# Designing a nanobody against an FeS cluster biogenesis protein

A lone aspartate is the only charged residue in this binding site, a patch of helix and loop otherwise made mostly of small or nonpolar side chains. The target is an FeS cluster biogenesis domain-containing protein from Lactobacillales. All structures and binding changes here are computed predictions, with no measurement to confirm them.

Target sequence: MELTFDDAAIAKLSPMLGPDRQLLLTFEDGVGPYSQHAMIHMQVQFTLNIIPANVTPADYDVALASNLGPVRIKGYSQEDLDEHLTLRFKANMDVFTLSGDGGLIDGNVGLIDFTQQQK

Starting nanobody: QVQLQESGGGLEQPGGSLRLSCATSGVTFRLILAGWYRQAPGKQRELVATFTVRGVINYADFVEGRFTISRDNAKNTVYLQMNGLRPEDTAVYYCHALFLDEETGLLYNYWGQGTQVTVSS

A model of the two together, with the target as the first chain:
Amino acid sequence: MELTFDDAAIAKLSPMLGPDRQLLLTFEDGVGPYSQHAMIHMQVQFTLNIIPANVTPADYDVALASNLGPVRIKGYSQEDLDEHLTLRFKANMDVFTLSGDGGLIDGNVGLIDFTQQQK
Amino acid sequence: QVQLQESGGGLEQPGGSLRLSCATSGVTFRLILAGWYRQAPGKQRELVATFTVRGVINYADFVEGRFTISRDNAKNTVYLQMNGLRPEDTAVYYCHALFLDEETGLLYNYWGQGTQVTVSS
């Protein structure tokens, strides 16, 4: 299973990345510290997260290979994903889209940078 | 140790031109993206132009076709040709590069120290 960021996604993310950061692709099921309960209304929803590299969050037990290095997911969310994934950034709408072998998976993938948070 | 060194800034008249250069050294990692940002006093740093290693170029809307980003691979140098300069282009311009260490999977985000561009009003 592998993930590809398109060139627009790379450009959007690049100033936010670094060796002290890691990427998550979070299934929005309300489980764990990076998922929101309000987004679990029986829909397949994902969010791209930036978190500190020195944290190993519970339930994120699978790493996808990508052109931006490893991206961690909740292993059970693979049931809602495909073998070849693509994240594209739509600059006009300021949103990412997630697609797989079968087509669009989530047309509204958000970006949350938890390294800027203060809790 | 990686270094990004900008040069080519200075004072210009409206409508004038400048060519910024960014020389890179000390890098053995895979280049993912390189480009230029700028920061005027009291403002946030903003994207001007980027290219990916595949050659896809992205310009900020305010560029309006006036600037051209390019690369000389033989010299490990990234350029920004700035034409039609305006007073609002006055800022410090920063070279930026993102690299991937394929052995560790770590990404490295490097910035130059900046070069001042001033366009008289």
């Amino acid at each position: 299973m592998e993930l590809t960021f398109d060139d627009a996604a790379i450009a959007k993310l690049s100033p936010m990345l670094g060796p002290d950061r890691q990427l998550l692709l979070t299934f929005e099921d309300g489980v764990g510290p990076y998922s929101q309960h309000a987004m679990i209304h029986m829909q397949v929803q994902f969010t791209l997260n930036i978190i500190p590299a020195n944290v190993t969050p519970a339930d994120y037990d699978v790493a996808l290979a990508s052109n931006l290095g490893p991206v961690r997911i909740k292993g059970y969310s693979q049931e809602d994903l495909d073998e070849h994934l693509t994240l594209r950034f739509k600059a006009n709408m300021d949103v990412f889209t997630l697609s797989g072998d079968g087509g669009l998976i989530d047309g509204n993938v958000g970006l949350i940078d938890f390294t800027q948070q203060q809790k | 140790q990686v270094q990004l060194q900008e040069s080519g800034g200075g004072l210009e008249q409206p409508g004038g031109s400048l060519r910024l250069s960014c020389a890179t050294s000390g890098v053995t990692f895979r280049l993912i993206l390189a480009g230029w940002y700028r920061q005027a006093p009291g403002k946030q740093r903003e994207l001007v132009a980027t290219f990916t290693v595949r050659g896809v170029i992205n310009y900020a809307d305010f560029v309006e076709g006036r600037f051209t980003i390019s690369r000389d691979n033989a010299k490990n140098t990234v350029y920004l040709q700035m034409n039609g300069l305006r007073p609002e282009d006055t800022a410090v311009y920063y070279c930026h590069a993102l690299f991937l260490d394929e052995e560790t999977g770590l990404l490295y985000n490097y910035w130059g120290q900046g070069t001042q561009v001033t366009v008289s009003s």

Numbering runs sequentially along each chain, without an antibody scheme. Every substitution is in the nanobody, and each mutant is built from and compared with the current lead, initially the starting design.

## Mutant 1

Q: What does L33K/L100F do? In CDR1, Leu33 packs against target Ile10, Ala11 and Ser14; in CDR3, Leu100 grazes target Asn67 and Gly69.

A: The pair is predicted to be strongly deleterious, and no reliable binding pose emerges. Burying lysine's charge against a largely nonpolar helix face could be costly, though Phe100 may also contribute.

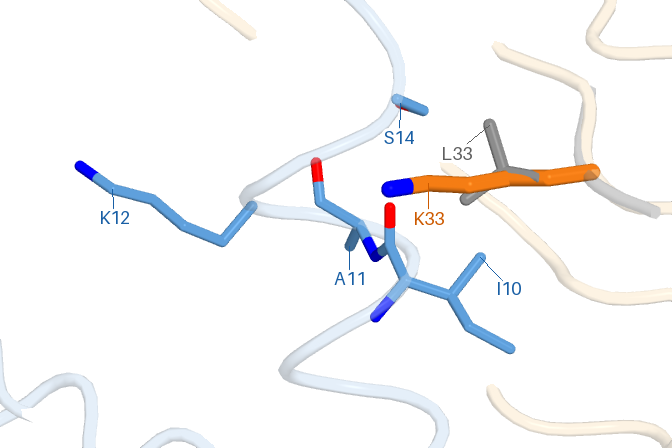
L33K overlaid on the lead's pose near target Ile10, Ala11 and Ser14, with the old side chain gray, the new one orange and target residues blue. In every panel, a dashed line is a polar contact in that particular model; a bond that most other predictions lack is treated as absent in the text.

## Mutant 2

Q: How does N58I/G105Q fare? Asn58 in CDR2 brushes target Ala11, and Gly105 in CDR3 skims target Gly69 and Pro70.

A: It is predicted to bind better and becomes the current lead. Ile58 packs against target Ala8, while Gln105 remains peripheral. Binder Arg54 gains a salt bridge to target Asp7, and binder Ile32 loses its packing on Ile10. The added nonpolar contact and charge pairing may explain the gain.

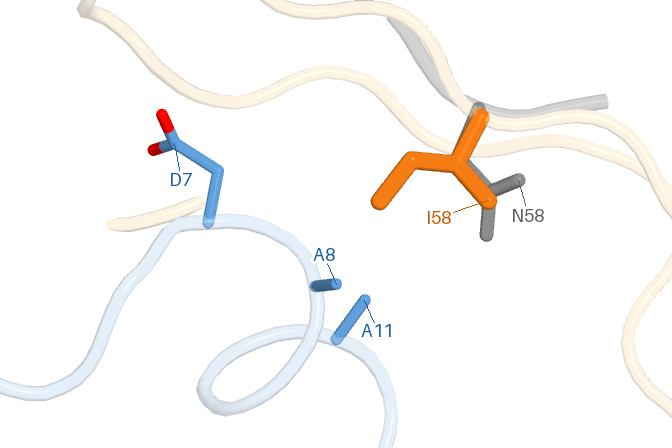
N58I beside target Asp7, Ala8 and Ala11.

## Mutant 3

Q: What follows from L33W/N109L? Leu33 sits on the target helix, while Asn109 in CDR3 hydrogen-bonds to the backbone of target Ser14, Pro15 and Leu17 and rests against Pro15.

A: The change is computed to be highly unfavorable, leaving the pose uncertain. Leucine's side chain cannot make those hydrogen bonds, and tryptophan may fit the helix poorly.

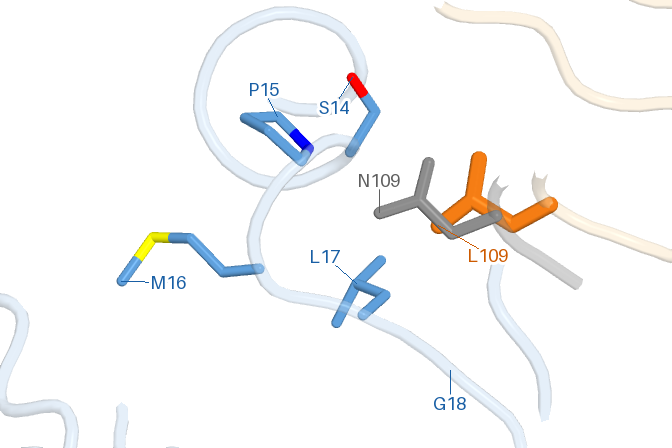
N109L overlaid on the lead's pose near target Ser14, Pro15 and Leu17.

## Mutant 4

Q: What is the effect of T52D/Y108H? Thr52 in CDR2 packs against and hydrogen-bonds to target Asp7; Tyr108 in CDR3 lies against target Pro19.

A: This mutant is predicted to bind far worse and has no dependable pose. Asp52 would put one negative charge beside another, and histidine offers the proline a smaller, more polar ring.

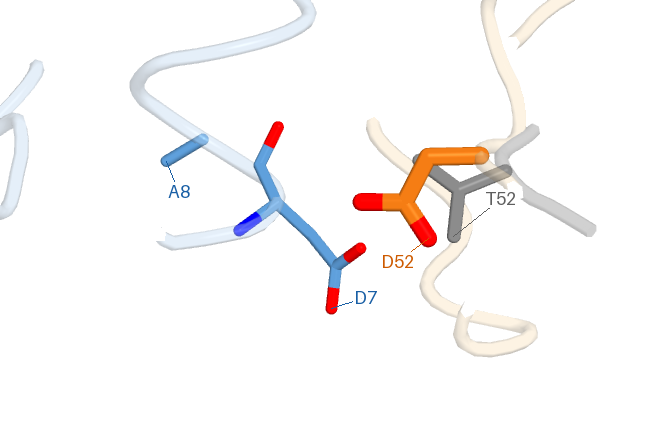
T52D overlaid on the lead's pose beside target Asp7 and Ala8.

## Mutant 5

Q: What happens with L33F/Y108G, which replaces the leucine on target Ile10, Ala11 and Ser14 and the tyrosine on target Pro19?

A: The combination is predicted to be very harmful, with no trustworthy pose. Glycine removes the ring that covers Pro19 and may loosen CDR3. Phenylalanine's share cannot be separated out.

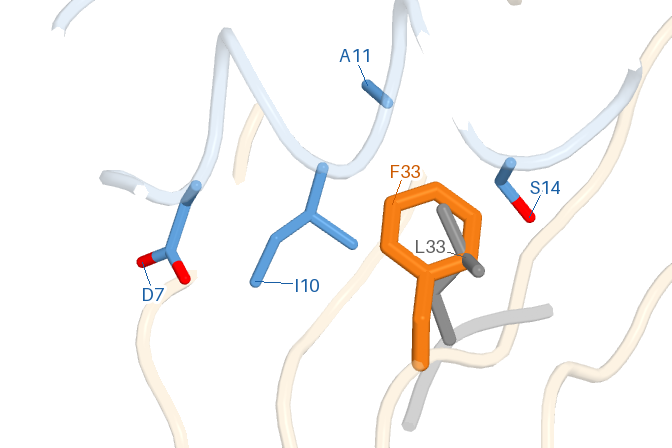
L33F with target Asp7, Ile10, Ala11 and Ser14.

## Mutant 6

Q: How does V53S/F99Y perform? Neither Val53 in CDR2 nor Phe99 in CDR3 touches the target consistently.

A: The pair is predicted to be beneficial and is carried forward. Neither new residue makes lasting contact, so the interface does not explain the result. Both add a hydroxyl, which might suit solvent exposure or influence loop shape.

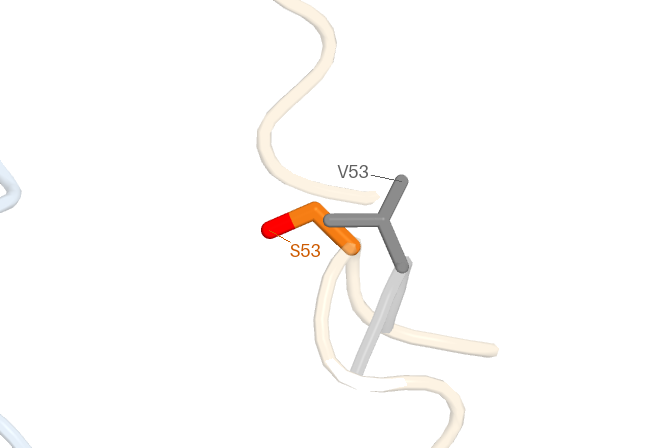
V53S, with no target residue close enough to be drawn.

## Mutant 7

Q: What comes of L100I/L107A in CDR3? Leu100 just reaches target Gly69, while Leu107 packs against target Leu17 and Leu68.

A: Binding is predicted to be much worse. Ile100 picks up Leu68, but Ala107 retains only Leu17. Alanine is probably too short to span the two target leucines.

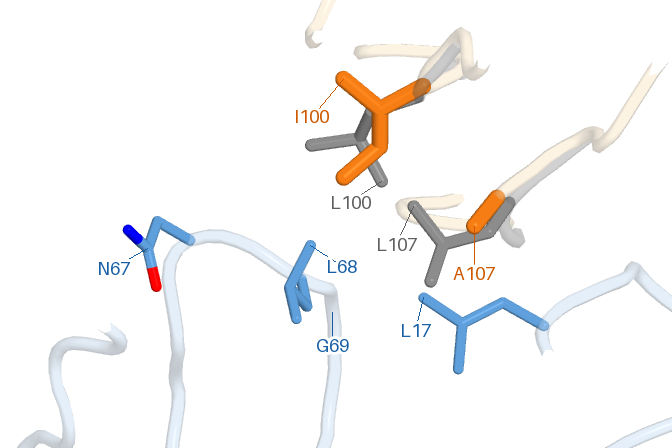
L107A and L100I near target Leu17, Asn67, Leu68 and Gly69.

## Mutant 8

Q: What about L100I/E102D? Leu100 again starts at the edge of target Gly69, and Glu102, also in CDR3, has no stable target contact.

A: This pair is computed to be favorable and becomes the current lead. Ile100 grazes target Leu68 and Gly69, Asp102 still has no steady partner, and binder Ile32 gains packing on Leu68. Better coverage of that leucine may help. Since L100I appears here too, L107A is the likelier cause of mutant 7's loss.

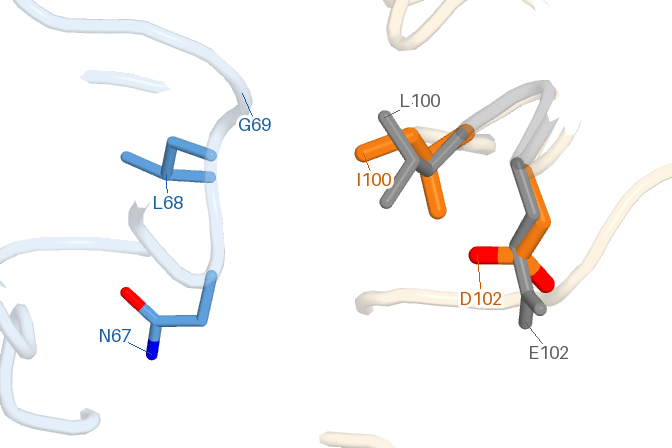
L100I and E102D with target Asn67, Leu68 and Gly69.

## Mutant 9

Q: Where does T52Q/H96N lead? Thr52 hydrogen-bonds to target Asp7, and His96 in CDR3 packs against target Ser14.

A: It is predicted to be severely deleterious. Gln52 still packs on Asp7 but bonds to its backbone, and Asn96 trades packing for a hydrogen bond to Ser14. Binder Tyr37 and Leu47 newly contact target Ala11. The longer glutamine may shift the nanobody along the helix, and the added contacts apparently do not compensate.

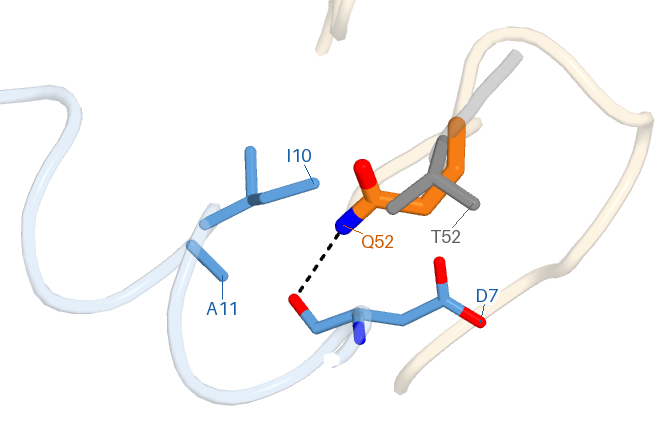
T52Q beside target Asp7, Ile10 and Ala11.

## Mutant 10

Q: How does L33I/R54Y compare? Leu33 covers target Ile10, Ala11 and Ser14, and Arg54 in CDR2 forms the salt bridge with target Asp7.

A: It is predicted to bind far worse. Ile33 no longer reaches Ser14, Tyr54 only brushes Asp7, and binder Thr52 loses its hydrogen bond. Stripping the aspartate of both polar partners is a plausible cause, alongside poorer helix packing.

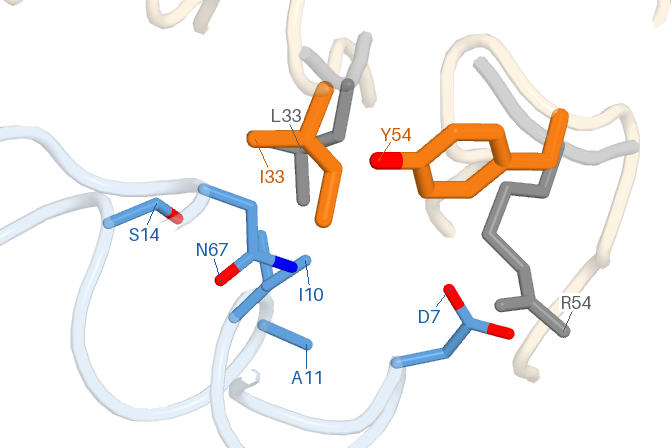
L33I and R54Y with target Asp7, Ile10, Ala11 and Ser14.

## Mutant 11

Q: What does Q105W/Y108I bring? Gln105 lightly touches target Ser66, Gly69 and Pro70, while Tyr108 rests on target Pro19.

A: The result is computed to be strongly unfavorable. Trp105 packs against Gly69 and Pro70, but Ile108 scarcely meets Pro19. Binder Leu98 also loses target Leu17, and binder Asn109 its hydrogen bond to Pro15. The new edge contact seems to come at the expense of CDR3's central ones.

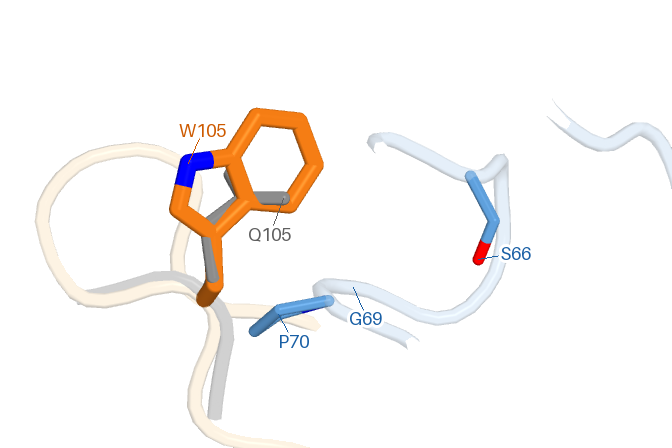
Q105W near target Ser66, Gly69 and Pro70.

## Mutant 12

Q: What if I58N/Q105G restores two starting residues? Ile58 now only skims target Asp7, Ala8 and Ala11, and Gln105 skims Ser66, Gly69 and Pro70.

A: The reversal is predicted to be harmful. Asn58 brushes only Ala11 and Gly105 loses Ser66, although binder Tyr37 and His96 gain hydrogen bonds to the Ala11 backbone and Ser14, respectively. This agrees with mutant 2 without showing which position matters more.

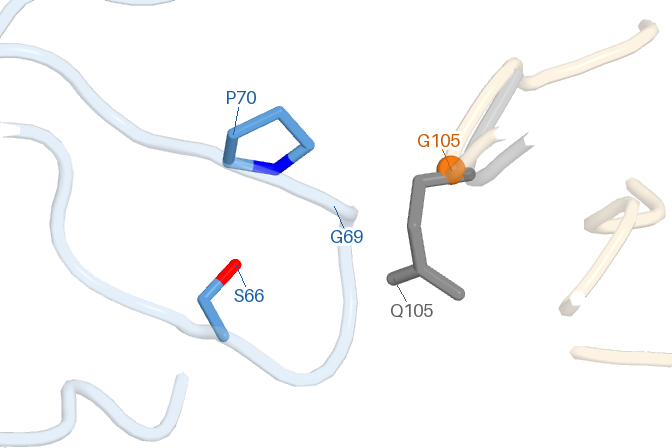
Q105G near target Ser66, Gly69 and Pro70.

## Mutant 13

Q: What results from L33Y/N109T? Leu33 packs on the helix, and Asn109 hydrogen-bonds to the backbone of target Ser14 and Pro15.

A: The mutant is predicted to bind worse. Tyr33 keeps all three helix contacts, so size alone does not exclude a residue here. Thr109 instead packs on target Leu17 and bonds to its backbone, while binder His96 gains a hydrogen bond to Ser14. Threonine may be a poorer match for the end of the helix.

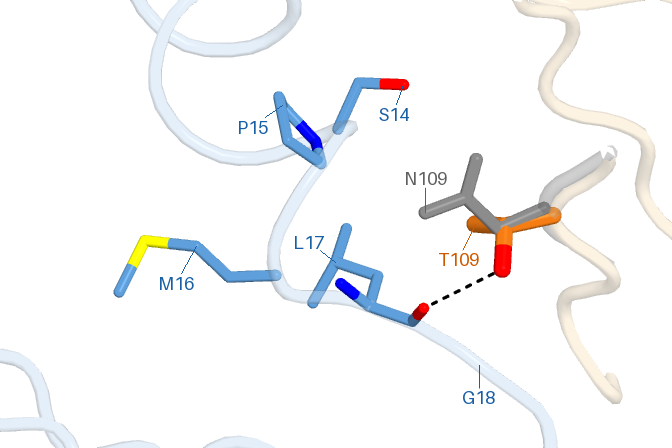
N109T beside target Ser14, Pro15 and Leu17.

## Mutant 14

Q: How does I58Y/L98V turn out? Ile58 sits lightly by target Asp7, Ala8 and Ala11; Leu98 in CDR3 packs against target Ser14 and Leu17.

A: It is predicted to be highly deleterious, and the pose cannot be placed with confidence. Valine may fall short of Leu17, or tyrosine may crowd the helix.

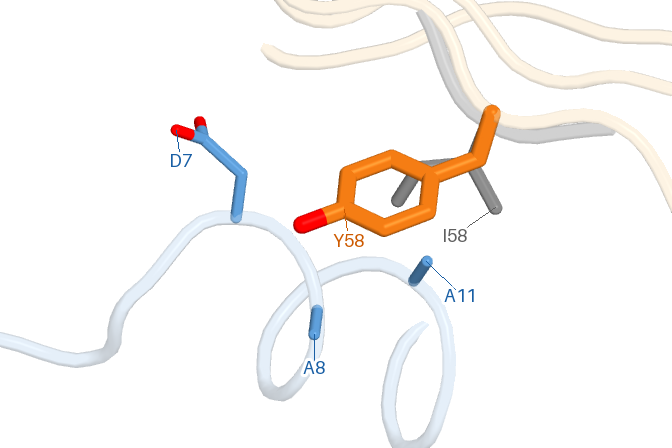
I58Y overlaid on the lead's pose near target Asp7, Ala8 and Ala11.

## Mutant 15

Q: What does I100L/L106F change? Ile100 grazes target Leu68 and Gly69, and Leu106 in CDR3 packs against target Pro19.

A: The pair is computed to be unfavorable. Leu100 brushes Asn67 and Gly69, Phe106 makes only faint contact with Pro19, and binder Ile32 loses Leu68. That loss mirrors mutant 8, suggesting that Ile100 indirectly supports the Ile32 contact.

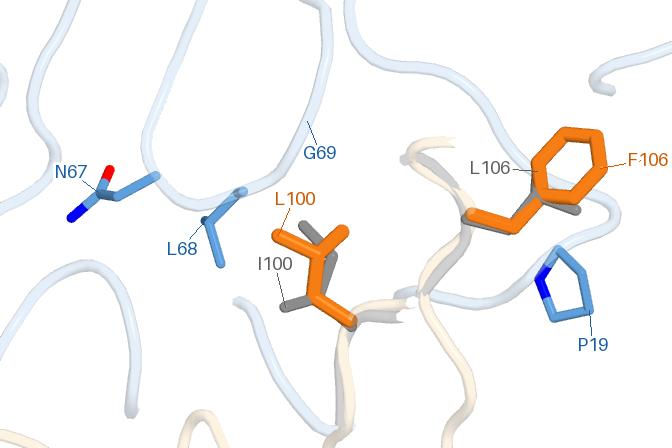
I100L and L106F with target Pro19, Asn67, Leu68 and Gly69.

## Mutant 16

Q: What is the outcome of L106T/L107Y? Leu106 lies on target Pro19, and Leu107 bridges target Leu17 and Leu68.

A: It is predicted to be very harmful. Both new residues keep those contacts, and Tyr107 adds a hydrogen bond to the target Asn67 backbone. However, binder Ile32 loses Leu68 and binder Thr52 loses its hydrogen bond to Asp7. The larger tyrosine may displace the other loops.

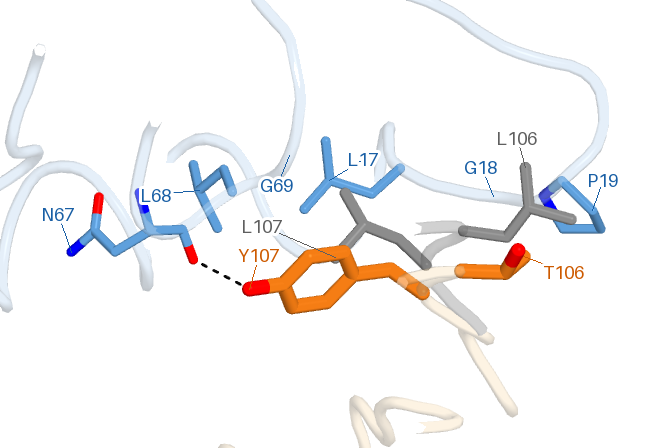
L107Y and L106T among target Leu17, Pro19, Asn67 and Leu68.

## What this target wants from a binder

The best design is mutant 8, carrying V53S/N58I/F99Y/L100I/E102D/G105Q. It is predicted to bind far better than the start, with a confidently modelled interface.

Final nanobody: QVQLQESGGGLEQPGGSLRLSCATSGVTFRLILAGWYRQAPGKQRELVATFTSRGVIIYADFVEGRFTISRDNAKNTVYLQMNGLRPEDTAVYYCHALYIDDETQLLYNYWGQGTQVTVSS

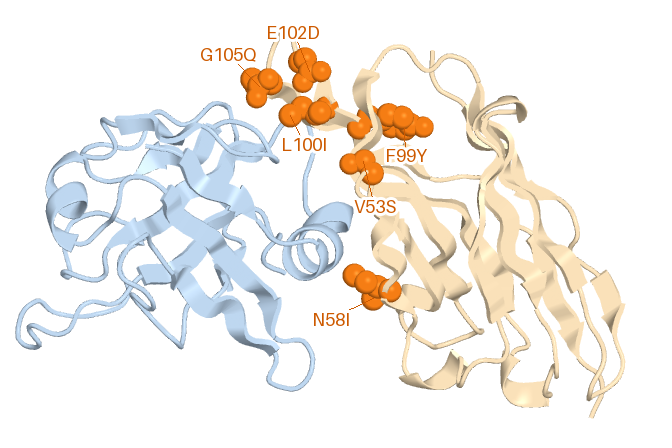
The final complex, with the target pale blue, the binder pale orange and side chains that differ from the start as orange spheres.

Because substitutions come in pairs, preferences at single positions are inferences. Around target Asp7, the predictions favor a small hydrogen-bond donor, Thr52, and a positive charge, Arg54, with Val56 packing alongside. On the helix they favor Leu33 across target Ile10, Ala11 and Ser14, His96 against Ser14, and Asn109's amide bonding to the Ser14 and Pro15 backbone. Framework Trp111 also rests on Pro15.

The target's loops call for well-fitted hydrophobic side chains: binder Leu98 and Leu107 on Leu17, binder Leu107 and Ile32 on Leu68, and binder Leu106 and aromatic Tyr108 on Pro19.

The predictions argue against charge at binder position 33, an acid facing Asp7, losing Arg54, and shrinking positions 98, 107 or 108. Extra hydrogen bonds alone do not signal improvement. Every predicted gain comes from peripheral or non-contacting positions, with the central side chains left intact.